Interviewer: We have a nanobody and its target, Protein LURP-one-related 7 from Arabidopsis thaliana.

Target sequence: MADSETPYHPDPEDLRRIPVDLFASKKLPGLSSGDLGFADSSEHLVFILRKSSSSLKSLLDSSGVPLFSISRLHNGVWELHKGDVEKRKDLVLTVKRTSKRFSKTESEVSFAGESSENLVIKGVPFQKSCTIYSQDSIVAQTSLMYKLRQIYVGRSKFRLTIFPGSIDHSLVVAMVAIFLQG

Starting nanobody: ELQLVESGGGLVQAGGSLTVSCAASGRTFDIYAMAWSRQAPGKERELVAMLVEGGKTYYADTVRGRFTISRDNAKNTLYLQMNSLKPEDTAMYYCAADQWFGEWSGDFSYWGQGTQVTVSG

A model of the two together, with the target as the first chain:
Amino acid sequence: MADSETPYHPDPEDLRRIPVDLFASKKLPGLSSGDLGFADSSEHLVFILRKSSSSLKSLLDSSGVPLFSISRLHNGVWELHKGDVEKRKDLVLTVKRTSKRFSKTESEVSFAGESSENLVIKGVPFQKSCTIYSQDSIVAQTSLMYKLRQIYVGRSKFRLTIFPGSIDHSLVVAMVAIFLQG
Amino acid sequence: ELQLVESGGGLVQAGGSLTVSCAASGRTFDIYAMAWSRQAPGKERELVAMLVEGGKTYYADTVRGRFTISRDNAKNTLYLQMNSLKPEDTAMYYCAADQWFGEWSGDFSYWGQGTQVTVSG
């Protein structure tokens, strides 16, 4: 009953012990015009973000298969559901803005079901600044793609670093997309 | 693929008015932040006005109070109403659109070919 919870069971996925970088860009090999792509360091697409309306987005895998639908409610809360925008399935999480002071924004992520662990997102969306926290630990963080003499504001590219942990990378990408757009 | 086509440019006297239009291909017009930029001969391209998701508008200081950006989602058309025109408003006017991170970014994914506005003084 509790064997899957033993603290000594080695994690066979060594890649979870190092951060993973994804690179967001509007221009990538294989990316359709109008979509936002998240690629690995070799520029291979990993996730695709597609906007269907001002309140409805899809997160897709590299083959264009829908993973999640992202929808905004009247009260400004965003919901993430499994599946296609037309056939939404289970609610996975919600994101609600909890504070906005000048350009600084904070949001709270609540997972569906009995999970008690909420995440907090803090940053400055205009500057593509976004850090996701689980209590005191950083889950993921965006950073700008540096270029000599290039200004911070107005860039269309950024790096997303996902630190080792239990949260699915596709969920992290969805949370970032919600926070920076909304 | 979104395509943008401007129209309505022409010659106008100083102090006059002119409306330029931008027809967009596609049916989901509201997913785009839309903008008008202009480029005068020998000058860099200048963002003139922007209309973002939710209907908020932004204007360059040089046109505030004189120009009005608007859109008709049913016709997939963006407009720029230009009043009290000055010779320094002479430029090629470009329609631009983007659906990601579109606040004053200047990095629009879609651009039209432009329409010429000439203000004689």

How does this design sit on the target?

Designer: It has no dependable pose, so I can't assign it contacts. Every structure here is modeled, and every verdict on binding is a prediction from the modeled interface rather than a measurement. Residues are numbered sequentially along each chain, with no antibody scheme.

Interviewer: The start is our incumbent, the best design so far. What about Glu53Gln in CDR2, with Phe101Trp, Glu103Phe and Ser109Asn in CDR3?

Designer: That mutant comes out behind in the prediction. Its placement is also uncertain, so contacts can't explain the loss, and no single substitution can be blamed.

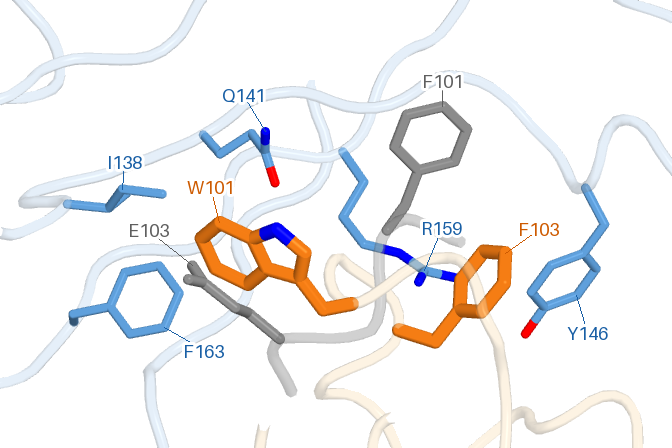
Phe101Trp and Glu103Phe near target Ile138, Gln141, Tyr146, Arg159 and Phe163, with the old binder laid onto the new pose, old side chains gray, new ones orange and target residues blue. Throughout, dashed lines are the polar contacts of just the one model drawn; the text goes by what most predictions agree on, which may be fewer bonds.

Interviewer: And Ile31Gln in CDR1, with Trp100Tyr and Ser109Asp in CDR3?

Designer: Predicted affinity falls, and the start remains the incumbent. Again there is no trustworthy pose to suggest why.

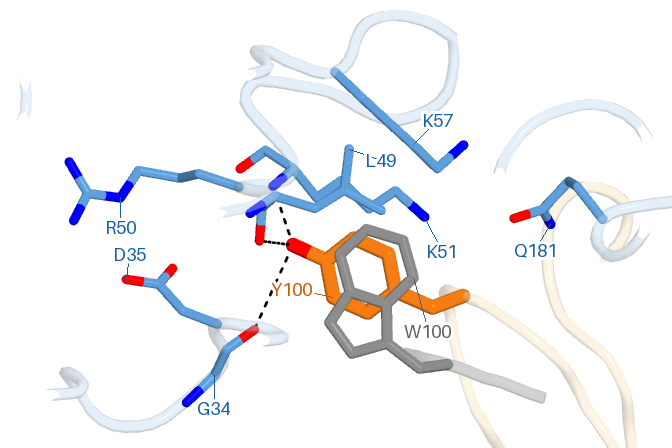
Trp100Tyr with target Gly34, Asp35, Leu49, Arg50, Lys51, Lys57 and Gln181.

Interviewer: Suppose Ser109Asp comes instead with Ile31Asp, plus Leu51Ile and Val52Thr in CDR2.

Designer: This set is predicted to boost binding, and all four carry forward. There is now a defined pose. Binder Asp109 forms a salt bridge with target Lys26. Binder Asp31 rests against target Ser53 and Ser54 and hydrogen-bonds to the latter's backbone, while its own backbone bonds to target Lys51. Binder Ile51 and Thr52 make no consistent contact. Acidic residues plausibly suit this lysine-rich surface, but the credit belongs to the set.

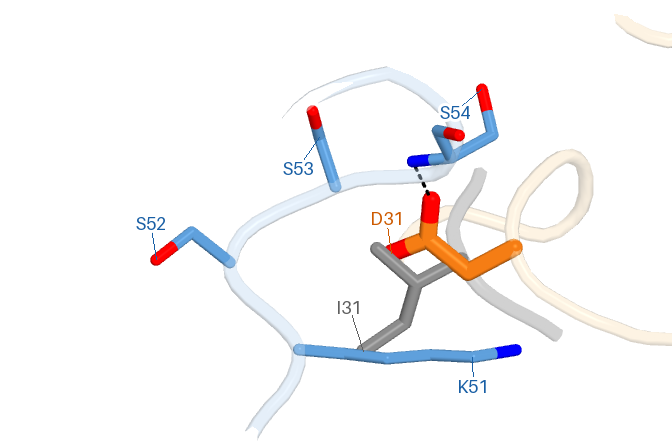
Ile31Asp with target Lys51, Ser52, Ser53 and Ser54.

Interviewer: What does Phe101Met do on its own?

Designer: The incumbent's Phe101 nestles among target Leu36, Lys128, Phe158, Leu180 and Gln181. The mutant is far inferior by the score and loses its defined pose. I infer that this largely hydrophobic patch favors a broad, rigid ring over a flexible chain.

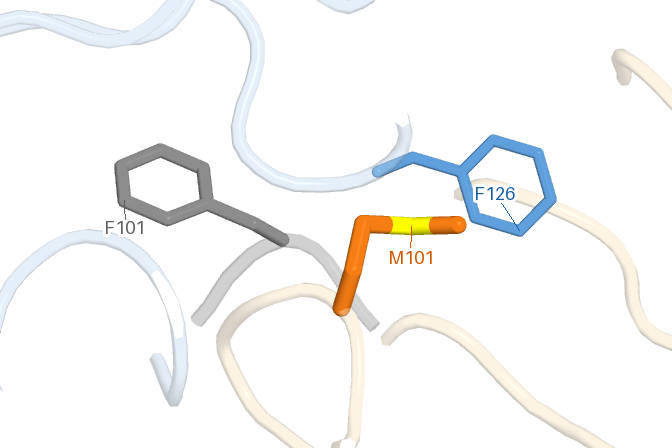
Phe101Met with target Phe126, the old binder laid onto the new pose.

Interviewer: Binder Asp109 pairs with target Lys26. How does Asp109Glu fare?

Designer: It is predicted to diminish binding, and the pose becomes uncertain. Since the charge is unchanged, aspartate's shorter reach may be what suits that lysine.

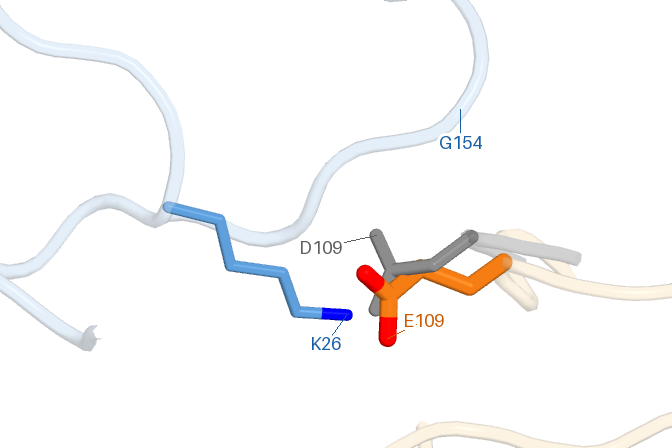
Asp109Glu with target Lys26 and Gly154.

Interviewer: Take Ile51Leu and Thr52Val, which restore the starting residues, together with Thr57Asp.

Designer: None of these CDR2 positions consistently touches the target in the incumbent. The mutant comes out behind in the prediction, with no reliable placement. The contacts don't account for that.

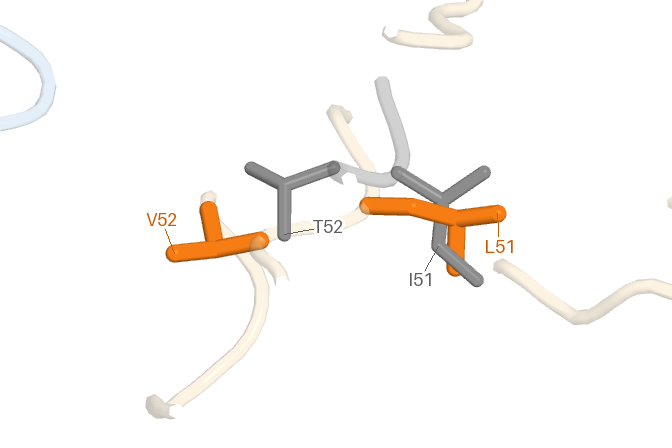
Thr52Val and Ile51Leu, with no target residue near enough to draw.

Interviewer: And those two reversions with Asp98Ser and Asp109Ser?

Designer: In CDR3, Asp98 forms salt bridges with target Lys26 and Lys157, and Asp109 shares that Lys26. Predicted affinity falls sharply, and no clear pose remains. Removing both acids probably costs an electrostatic anchor, though the reversions may contribute.

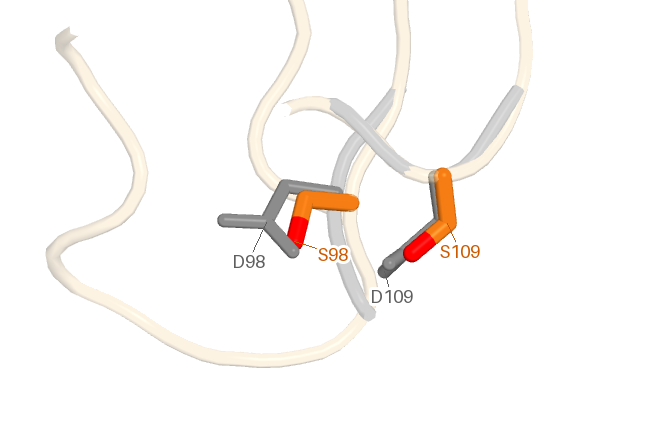
Asp98Ser and Asp109Ser, the old binder laid onto the new pose, with no target residue near enough to draw.

Interviewer: What if Ile51Leu and Thr52Val accompany Trp100Met?

Designer: Binder Trp100 lies against target Lys26, Asp35, Leu36, Leu49, Arg50, Lys51 and Lys57. It also hydrogen-bonds to the backbone of target Gly34, and through its own backbone to target Lys157. This mutant is far inferior by the score and can't be placed with confidence. Methionine lacks the indole's wide face and hydrogen-bond donor, a likely cause, although that substitution isn't isolated.

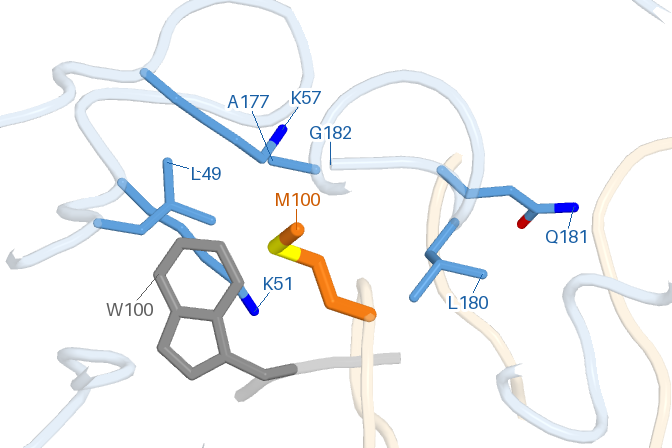
Trp100Met with target Leu49, Lys51, Lys57, Ala177, Leu180, Gln181 and Gly182.

Interviewer: How about Lys56Thr in CDR2?

Designer: Binder Lys56 sits near target Arg97, positive beside positive. Predicted affinity rises greatly, making this the incumbent. Thr56 hydrogen-bonds to that arginine and to the backbone of target Gly182, so it probably replaces repulsion with a good polar fit.

The pose shifts too. Binder Thr52 now bonds to the target backbone at Gln181 and Gly182, and binder Asp30 to target Ser54, while binder Trp100 and Glu103 lose their links to target Lys157.

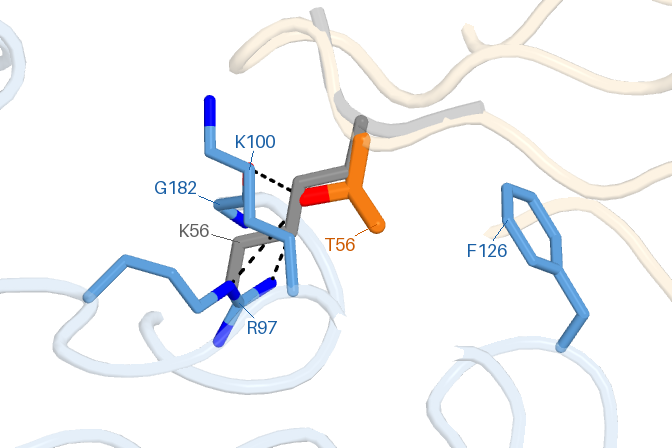
Lys56Thr with target Arg97, Lys100, Phe126 and Gly182, the old binder laid onto the new pose.

Interviewer: In the same loop, Met50 leans on target Phe126. What happens with Met50Ser?

Designer: It is predicted to diminish binding. Serine still touches the ring, and binder Leu47 joins it, but binder Thr52 loses its bond to target Gly182, and binder Asp30 and Asp31 lose contacts with target Ser54. A polar hydroxyl may be a poor neighbor for the aromatic ring.

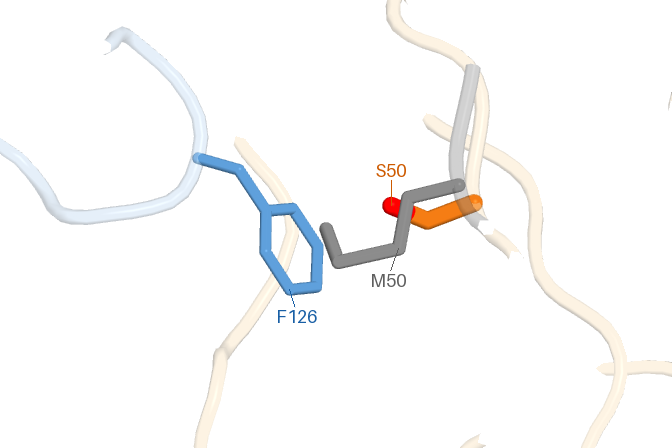
Met50Ser with target Phe126.

Interviewer: And Met50Ala, at that same contact?

Designer: That mutant comes out ahead in the prediction and becomes the incumbent. Ala50 keeps the contact with target Phe126, and binder Ala33 gains one. Binder Tyr58 now meets target Val124 and hydrogen-bonds to target Gln127, although binder Asp30 loses its bond to target Ser54. Comparing methionine, serine and alanine suggests that this position favors something both small and nonpolar, letting its neighbors close in.

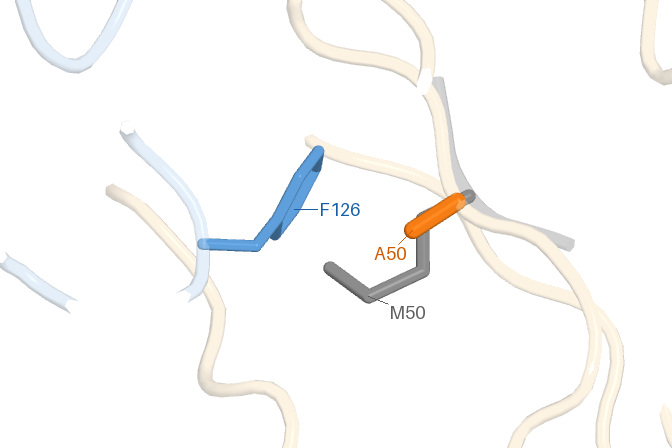
Met50Ala with target Phe126.

Interviewer: Binder Thr56 bonds to target Arg97 and Gly182. Where does Thr56Ala land?

Designer: Far behind in the prediction. Alanine touches target Lys100 but makes neither bond. Despite some new contacts elsewhere, binder Asp31 loses a salt bridge with target Lys51, and binder Thr52 its bond to target Gln181. Alanine is as uncharged as threonine, so the hydroxyl itself appears to matter, beyond avoiding a positive charge.

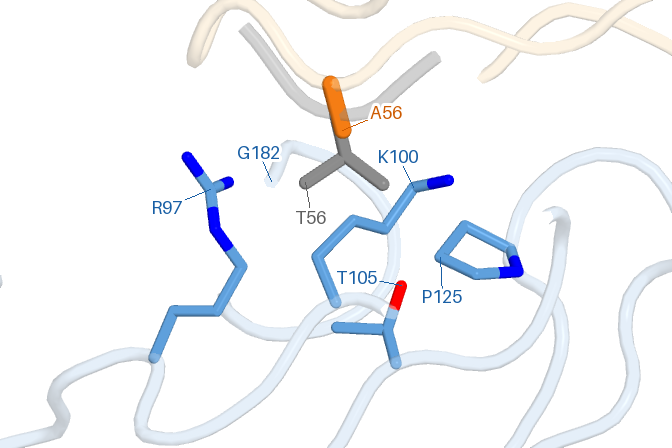
Thr56Ala with target Arg97, Lys100, Thr105, Pro125 and Gly182.

Interviewer: What about Ala33Phe in CDR1, where the alanine touches target Phe126?

Designer: Predicted affinity falls steeply. The new ring meets target Leu180 and Gln181 instead. Binder Thr52 loses its contact with target Phe126 and its bond to Gln181, and binder Glu53 leaves target Trp78. The added bulk probably pushes CDR2 out of position.

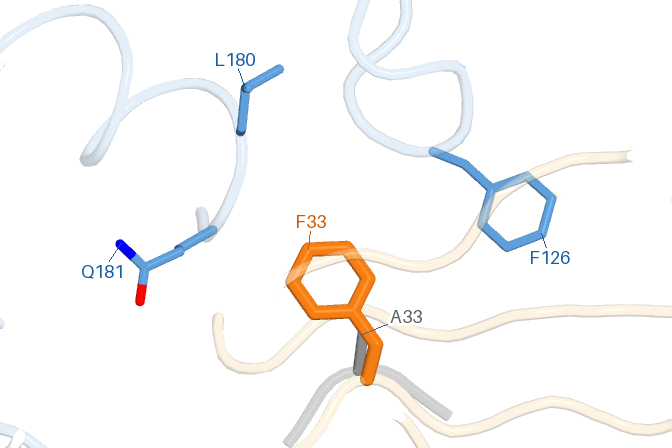
Ala33Phe with target Phe126, Leu180 and Gln181.

Interviewer: And Tyr59Leu in CDR2?

Designer: Tyr59 has no lasting contact with the target. The mutant is about level by the score, so the incumbent stays. Leucine only grazes target Phe102, and among other small changes, binder Tyr58 trades its hydrogen bond with target Gln127 for one with Thr105. Position 59 seems peripheral.

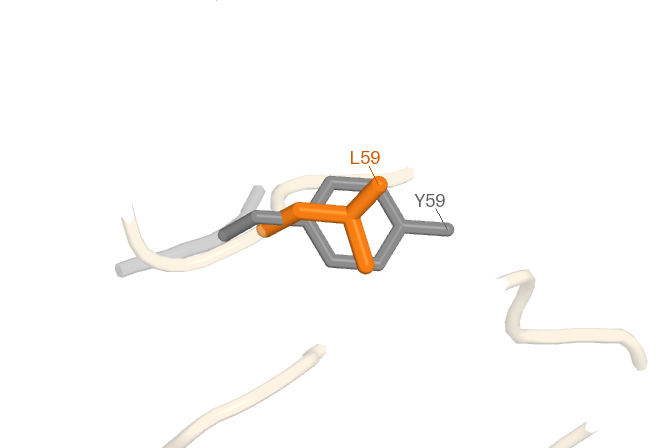
Tyr59Leu, with no target residue near enough to draw.

Interviewer: Which design ranks highest overall?

Designer: The one carrying Ile31Asp, Met50Ala, Leu51Ile, Val52Thr, Lys56Thr and Ser109Asp. It is far superior to the start by the score, with a confidently modeled interface.

Its sequence: ELQLVESGGGLVQAGGSLTVSCAASGRTFDDYAMAWSRQAPGKERELVAAITEGGTTYYADTVRGRFTISRDNAKNTLYLQMNSLKPEDTAMYYCAADQWFGEWSGDFDYWGQGTQVTVSG

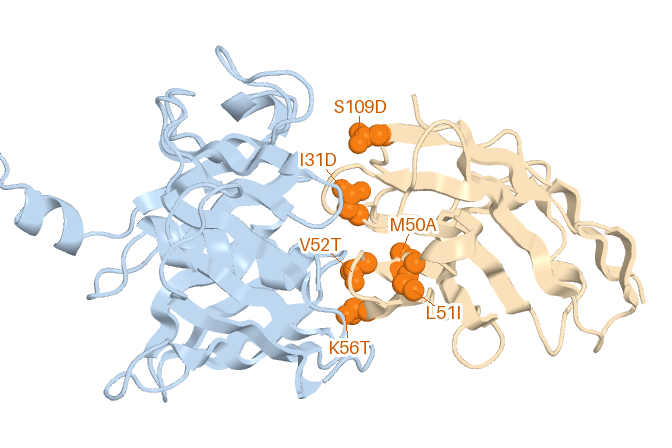
The whole final complex, with the target pale blue, the binder pale orange and side chains that differ from the start as orange spheres.

Interviewer: So what does this target want from a binder?

Designer: The predictions favor large aromatics in CDR3: Trp100 against the target surface around Leu36 and Leu49, and Phe101 by target Phe158 and Leu180. They favor acids facing the target's lysines, with binder Asp98 and Asp109 at Lys26, Asp31 at Lys51 and Glu53 at Lys57. Around target Phe126, they prefer small nonpolar side chains at binder positions 33 and 50, alongside the binder's Trp104 and Phe108. Binder threonines at 52 and 56 supply hydrogen bonds to the end of the target chain, with Thr56 also reaching target Arg97.

On the binder, the predictions argue against a positive charge or a missing hydroxyl at 56, bulk at 33, serine at 50, a longer acid at 109 and methionine at 101. Losing Trp100 or the pair of CDR3 aspartates also looks costly, though that evidence comes only from combined substitutions.